This site on dUTP diphosphatase from Leyella stercorea poses a mixed chemical problem. A binder has to cover tryptophan, phenylalanine, methionine and isoleucine side chains while accommodating nearby lysines, an arginine and acidic residues, all of which are costly to take out of water.

Target sequence: MEREKIVIELCGGRMPEKAHDADAAYDVFTKEDVKVLDYERYAIPLGFKIQLPKHLAAVIQPRSGMSAKGMPSQKMWNGEIIKEKRIDADVELGLIDSGYTGEVNAIVKTLGIGAFMSGDIFIPAGTKIAQMRIVEIPNTELVSGVIKIQENDDKKRGDNGFNSTGVK

Starting nanobody (VHH): EVQLVESGGGLVQPGRSLTLSCAASGFTFRDYEIGWYRQAPGKQRELVAAIYETHAYYADSVKGRFTISRDNAKNSIYLQMNSLRPEDTALYYCAATEADYEKEFYWGQGTQVTVSS

The predicted pose of the binder on its target:
């Protein structure tokens, strides 16, 4: 099977990697220590640039283990790491178009990092913070028109969007 | 049920020493960050000292004069306060938070320390 190559330019970070060839996404890593506070938003640099052809895009997305167990972090008092801890933080989905030539970031929002006592909480450099999935971009054009209601659809999915309870 | 009970407060002359104690029940002290806060009338509550495992933190205003210690067998922490000053006058609270989750703070009722001639 022929593999398409995508050029990665490292700028202080670690090469994105799959643990196994069949994995759906590449692990991506923080470039440097990031000091974090409660209820803040961060653009965390991943230390690489990516050259995407026009038919591909990249999606930075959460890892399931981190979403379930919290984000790895460390707490520091007076320059000394006193413990490792998990903090409540979400990685937001980020779409990277082929025209983007800057450093890739993971967008992270902290919820409650729980630091009651004085000290710094940070996400260490080299943390496997997110995963990157490469996606095909279909060649489509949206056109204005009136949609047709399917006469054989026994689902109550018509225009019921998010309010549908889906009882058949 | 988590409980923190402070003791050892009182009236002392400037330059003297006092030891505060905080006894905990309802949790394993080892797994918590525990410390002392103080609140003087009309001021916000401020962190004085904290301990986790073998690590200690001190506010700049008390560093070198106060020492925090813990006795895991007695489920207690202590604040040794030396060279007391009138500005150390405050209600002193023992406080704890679970090290891994830090979602809830537990507070004692406080013990008054008054430094006056």
């Amino acid at each position: 099977m022929e593999r398409e190559k995508i050029v990665i330019e490292l700028c202080g970070g670690r090469m994105p990697e799959k643990a196994h060839d069949a994995d759906a996404a590449y692990d991506v890593f923080t470039k440097e220590d990031v000091k974090v506070l409660d209820y803040e938003r961060y653009a965390i640099p991943l230390g690489f640039k990516i050259q995407l052809p026009k038919h591909l895009a990249a999606v930075i997305q959460p890892r399931s283990g981190m979403s379930a167990k919290g984000m790895p972090s460390q707490k520091m008092w007076n320059g000394e790491i006193i413990k490792e801890k998990r903090i409540d933080a979400d990685v937001e989905l980020g779409l990277i178009d082929s025209g983007y030539t800057g450093e890739v970031n993971a967008i992270v929002k902290t919820l409650g990092i729980g630091a009651f006592m004085s000290g710094d909480i940070f996400i260490p450099a080299g943390t496997k913070i997110a995963q990157m999935r490469i996606v095909e971009i279909p060649n489509t054009e949206l056109v204005s028109g009136v949609i047709k209601i399917q006469e054989n659809d026994d689902k109550k999915r018509g225009d019921n969007g998010f309010n549908s309870t889906g009882v058949k | 049920e988590v409980q923190l009970v402070e003791s050892g407060g009182g009236l002392v002359q400037p330059g003297r020493s006092l030891t505060l104690s905080c006894a905990a029940s309802g949790f394993t002290f080892r797994d918590y960050e525990i410390g002392w806060y103080r609140q003087a009338p009309g001021k916000q509550r401020e962190l004085v000292a904290a301990i986790y495992e073998t690590h200690a933190y001190y506010a700049d205003s008390v560093k070198g004069r106060f020492t925090i210690s813990r006795d895991n067998a007695k489920n207690s922490i202590y604040l040794q306060m030396n060279s007391l000053r009138p500005e150390d006058t405050a209600l002193y609270y023992c406080a704890a938070t679970e090290a891994d989750y830090e979602k809830e703070f537990y507070w004692g009722q406080g013990t008054q320390v008054t430094v006056s001639s």

Every structure and binding verdict here came from computation, not experiment. Numbering runs sequentially along each chain.

At the start, binder Y37 and L47 in the framework, together with CDR2, covered target W77, I82 and M117. Binder E33 in CDR1 paired with two target lysines, while CDR3 reached target K83, K85, D88 and F116. Each variant was made from and compared with the best design so far, called the reference.

## Variant 1: E33K and A96G

Binder E33 formed salt bridges with target K75 and K83, while binder A96 had no stable target contact. Predicted binding under these edits was severely impaired. No reliable pose emerged. A lysine facing two lysines plausibly caused repulsion, though the glycine may also have loosened the base of CDR3.

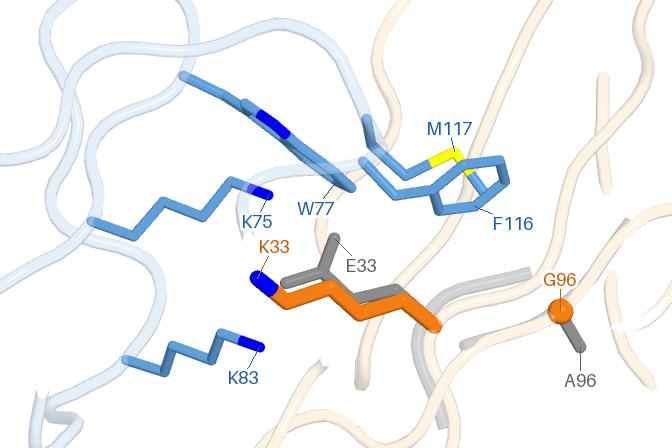
E33K and A96G laid onto the reference pose near target K75, W77 and K83, with old side chains gray, new ones orange and target residues blue. Throughout, dashed lines are the polar contacts of just the one model drawn; some don't hold up in repeat predictions, and the text doesn't count them.

## Variant 2: E102W

In CDR3, E102 paired with target K83 and K85 and rested against target G114. When modelled, the edit hurt binding. The complex could not be placed with confidence. Tryptophan removed the charge and added considerable bulk, which may have fitted poorly beside the target loop.

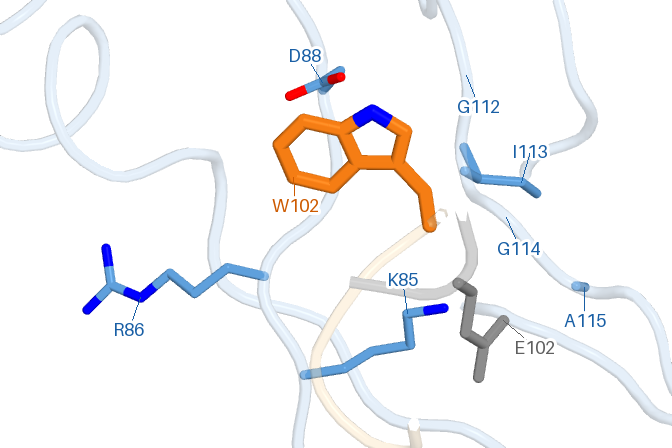
E102W laid onto the reference pose near target K85, G114 and A115.

## Variant 3: A95Y

Binder A95, at the base of CDR3, only grazed target M117. The variant's predicted engagement remained about steady, and the edit was not kept. The tyrosine lay against M117, but binder E33 shifted its packing from target K75 to W77, and binder E102 left target G114. The gains and losses may have cancelled.

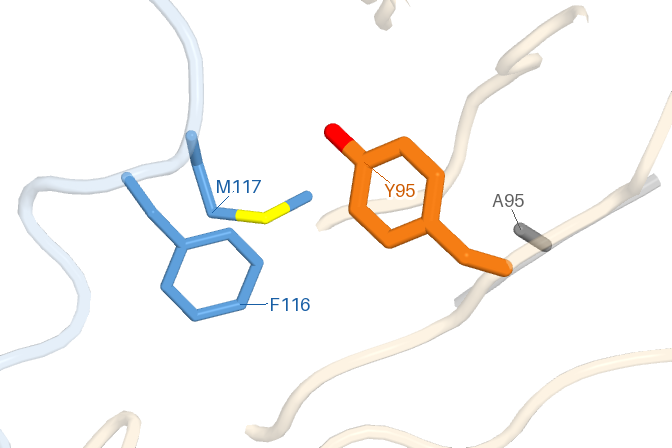
A95Y beside target F116 and M117.

## Variant 4: E33V and E102G

These edits removed both glutamates that paired with target K75, K83 and K85. With the two in place, affinity was expected to hold roughly steady, so the reference stood.

Binder V33 contacted target W77, F116 and M117, and binder G102 made a backbone-to-backbone hydrogen bond with target A115. Binder D100 took over a salt bridge to target K83, although binder A99 lost its hydrogen bond to that lysine and binder F105 left target F116. The glutamates were thus replaceable in this combination, perhaps because new packing and a substitute acid compensated.

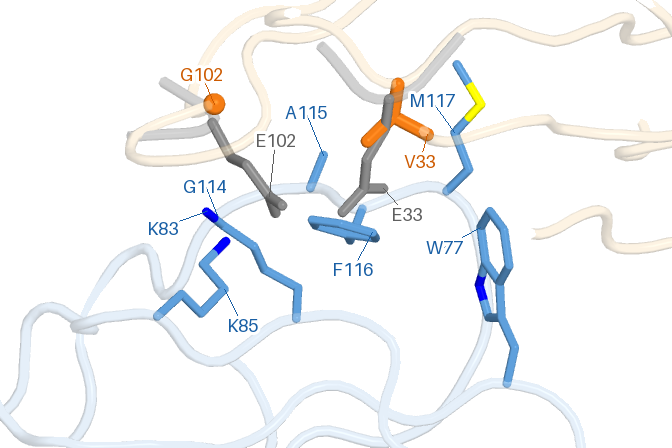
E33V and E102G among target W77, K83, A115, F116 and M117.

## Variant 5: D100I and F105Q

In CDR3, D100 made only glancing contact with target R86, and F105 lay against target F116. The computed change in binding was an increase, and this variant became the reference.

Binder I100 packed against target R86, and their backbones formed a hydrogen bond, while binder Q105 kept the contact with F116. Binder L47 and Y58 gained contacts with target W77, and binder Y57 with target I82, as some other packing was lost. Isoleucine favors an extended backbone and may have helped CDR3 pair with the target strand, but neither edit was tested alone.

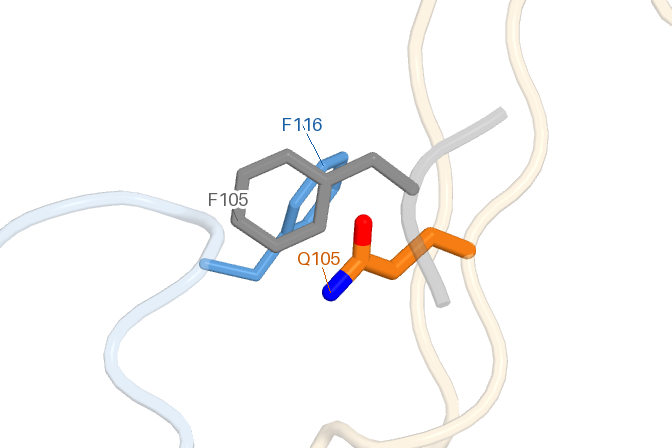
F105Q beside target F116.

## Variant 6: G35F and Q105K

Binder G35 in CDR1 scarcely reached target M117, and binder Q105 rested on target F116. Modelled with the target, this variant seemed a much weaker binder. It gave no dependable pose. A phenyl ring may have had no room where glycine sat, or another positive charge may have been unwelcome at this lysine-rich site.

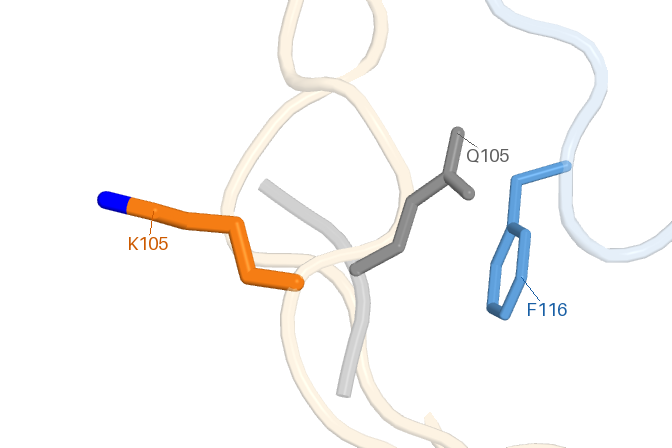
Q105K laid onto the reference pose beside target F116.

## Variant 7: Y52W and E102L

Binder Y52 in CDR2 leaned on target K83. In this reference, binder E102 paired with target K75 and K83, touched K85 and G114, and hydrogen-bonded to the backbone of target F116. Predicted binding was greatly impaired, and the pose was uncertain. Leucine could make none of glutamate's polar side-chain contacts, a likely cost, though the larger ring at 52 may have contributed.

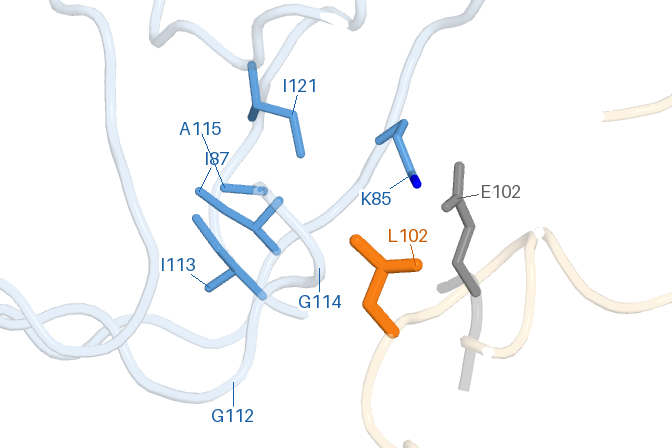
E102L near target K85, G114 and A115.

## Variant 8: Y52K and H55K

In CDR2, Y52 touched target K83, and H55 lay against target E80 and I82. In the prediction, these edits hurt binding badly. No trustworthy pose showed whether either lysine could reach E80. Two added positive charges near target K83, along with the loss of two flat packing surfaces, were plausible causes.

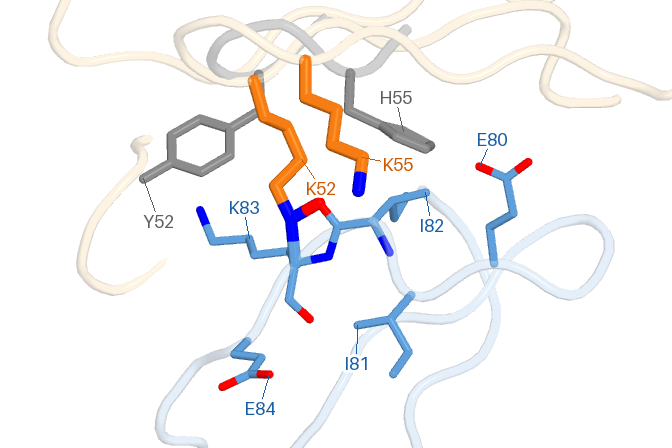
Y52K and H55K near target E80, I82 and K83.

## Variant 9: H55A and E102L

Binder H55 contacted target E80 and I82, while binder E102 held the target lysines and the F116 backbone. The variant's expected engagement faded sharply, with no well-defined complex. Both variants containing E102L had now done poorly, which cast suspicion on leucine without isolating it. Here alanine also removed most of a packing side chain.

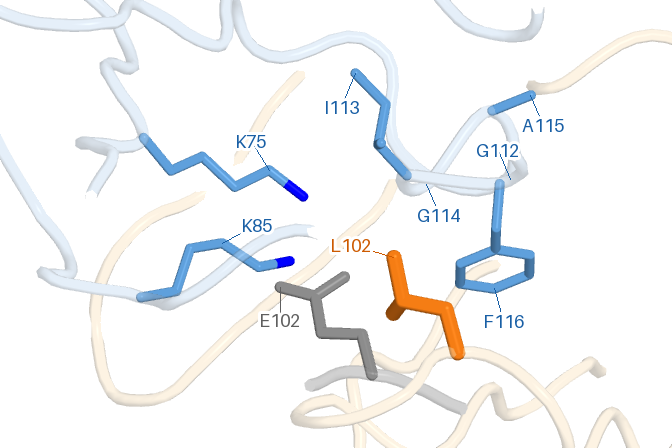
E102L near target K75, K85 and F116.

## Variant 10: A99I

Binder A99 in CDR3 hydrogen-bonded through its backbone to target K83. With isoleucine there, affinity was predicted to fall steeply. The model settled on no convincing arrangement. A backbone hydrogen bond requires close approach, and a bulky branched side chain may have prevented that or distorted the loop.

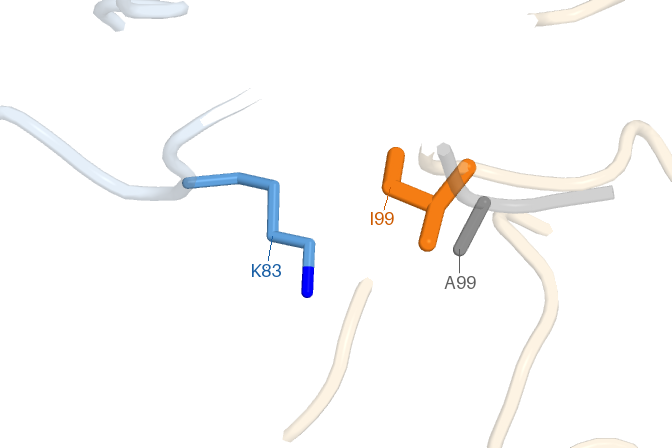
A99I beside target K83.

## Variant 11: H55D and Y101S

Binder H55 sat against target E80 and I82. Binder Y101 in CDR3 lay on target R86 and hydrogen-bonded to the backbone of target K69. The computed change in binding was a large decrease, and the new contacts could not be assigned reliably. Aspartate may have repelled E80, and serine was probably too short to stand in for tyrosine.

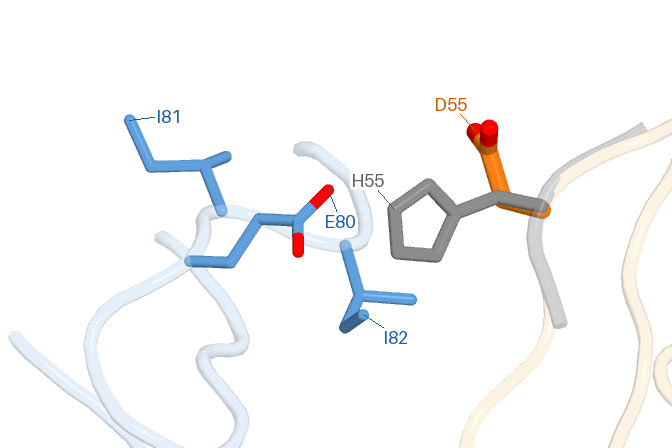
H55D laid onto the reference pose near target E80, I81 and I82.

## Variant 12: I34M

Binder I34 in CDR1 only brushed target M117. The modelled variant seemed a stronger binder and became the reference, carrying D100I and F105Q with it.

Methionine hardly touched M117 either, so direct contact did not explain the gain. Binder E33 and A50 gained packing with target W77, and binder L47 moved from W77 to M117. Binder Y57 left target I82, and binder Y58 lost its hydrogen bond to W77. Position 34 usually points into the nanobody core, so the edit may have subtly reshaped the binding face.

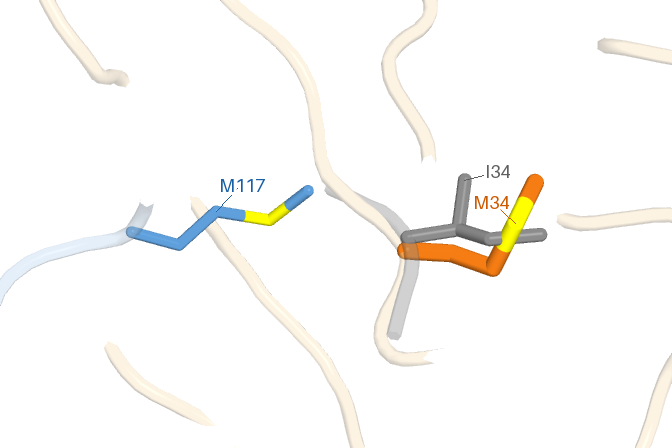
I34M near target M117.

## Variant 13: Y52I and Y57W

In CDR2, Y52 now contacted target W77, I82 and K83, and Y57 contacted target W77 and S118. Predicted binding under these edits was impaired. Both replacements kept the same partners, but binder Y37 lost its hydrogen bond to the target F116 backbone, and binder E33 shifted its packing from W77 to K83. The new shapes may have seated the binder less well.

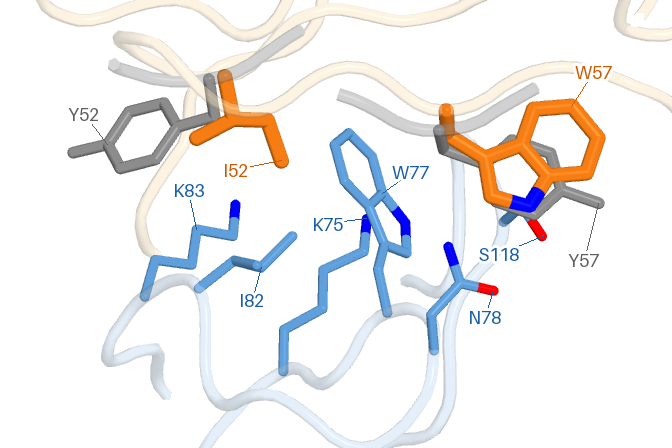
Y52I and Y57W among target W77, I82, K83 and S118.

## Variant 14: T97Y

Binder T97 in CDR3 lay just within reach of target F116 and M117. On evaluation, the edit hurt predicted binding severely. Tyrosine packed against both residues, but binder Q105 lost contact with F116, binder E102 lost its hydrogen bond to that residue's backbone, and binder A99 stopped packing against target K83. The ring probably made its contacts by displacing more useful ones.

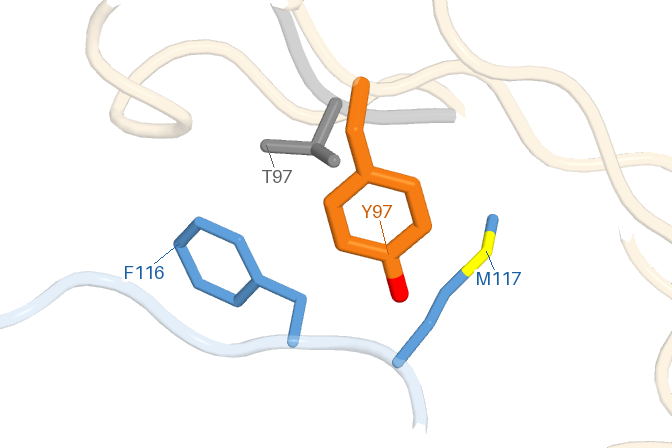
T97Y beside target F116 and M117.

## Variant 15: A56T and Y101R

Binder A56 in CDR2 skimmed target W77 and N78, and binder Y101 rested on target R86. Modelled engagement remained about steady, and neither edit was carried forward.

Threonine stayed peripheral. Arginine kept the R86 contact and added a salt bridge to target D88 and a hydrogen bond to the target K69 backbone. The cost of desolvating a charge beside another arginine may have offset those additions.

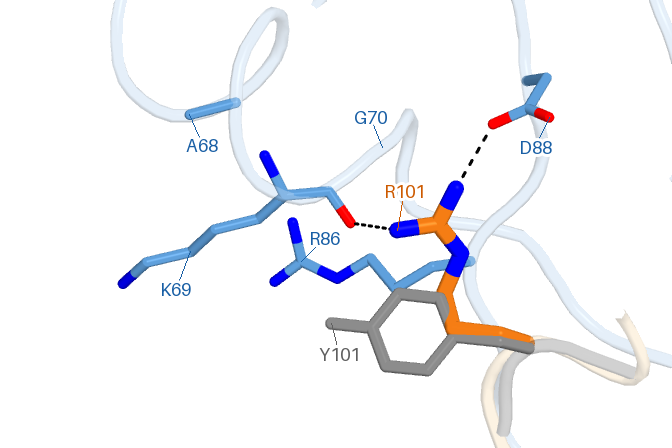
Y101R near target K69, R86 and D88.

## Variant 16: I51F

Binder I51 in CDR2 made only marginal contact with target W77. With phenylalanine there, affinity was expected to fall. The ring remained marginal to the interface. Binder E102 gained a backbone hydrogen bond with target A115 but lost its salt bridge to K85, while binder Y37 lost its bond to target F116 and binder A50 left target M117. Extra bulk within the nanobody may have disturbed its binding surface.

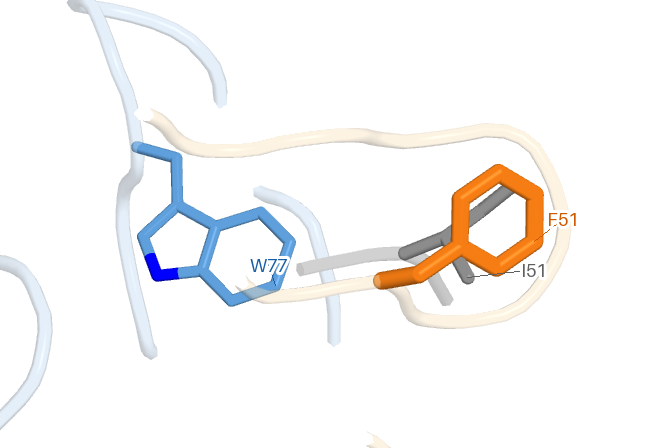
I51F near target W77.

## What the predictions favored

The best design was variant 12, carrying I34M, D100I and F105Q. Its predicted binding was far better than the start's, with moderate confidence in the modelled interface.

Final sequence: EVQLVESGGGLVQPGRSLTLSCAASGFTFRDYEMGWYRQAPGKQRELVAAIYETHAYYADSVKGRFTISRDNAKNSIYLQMNSLRPEDTALYYCAATEAIYEKEQYWGQGTQVTVSS

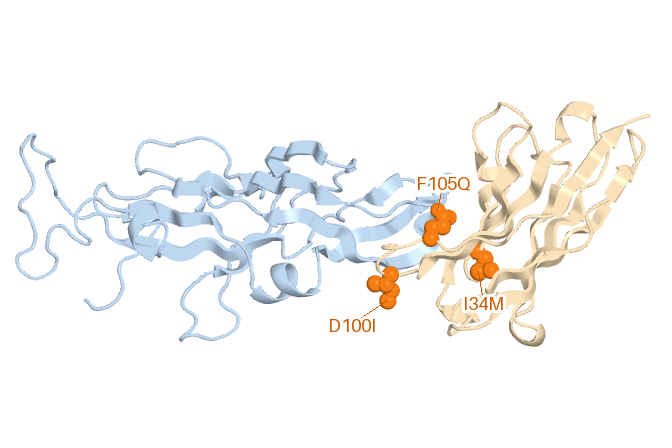
The final complex, with the target pale blue, the binder pale orange and the I34M, D100I and F105Q side chains as orange spheres.

The predictions favored covering target W77, I82 and M117 with the binder's Y37, L47, small A50 and the rings of Y52, H55 and Y57. The hydrogen bond from binder Y37 to the target F116 backbone looked worth preserving, since two variants with weaker predicted binding lost it.

Around that patch, they favored complementary charges: binder E33 and E102 against the target lysines, and binder K103 against target D88. Valine at 33 with glycine at 102 was a comparable alternative. In CDR3, the preferred arrangement had a small residue at 99, isoleucine at 100 together with glutamine at 105, and a side chain at 101 long enough to lie on target R86. Methionine at 34 helped, apparently indirectly.

They disfavored extra bulk at binder positions 51, 97, 99 and 102. With less certainty, because those edits came in pairs, they also disfavored lysine at 33, 52, 55 or 105, phenylalanine at 35 and short replacements at 55. Added contacts alone did not ensure better predicted binding, especially when existing ones were lost in exchange.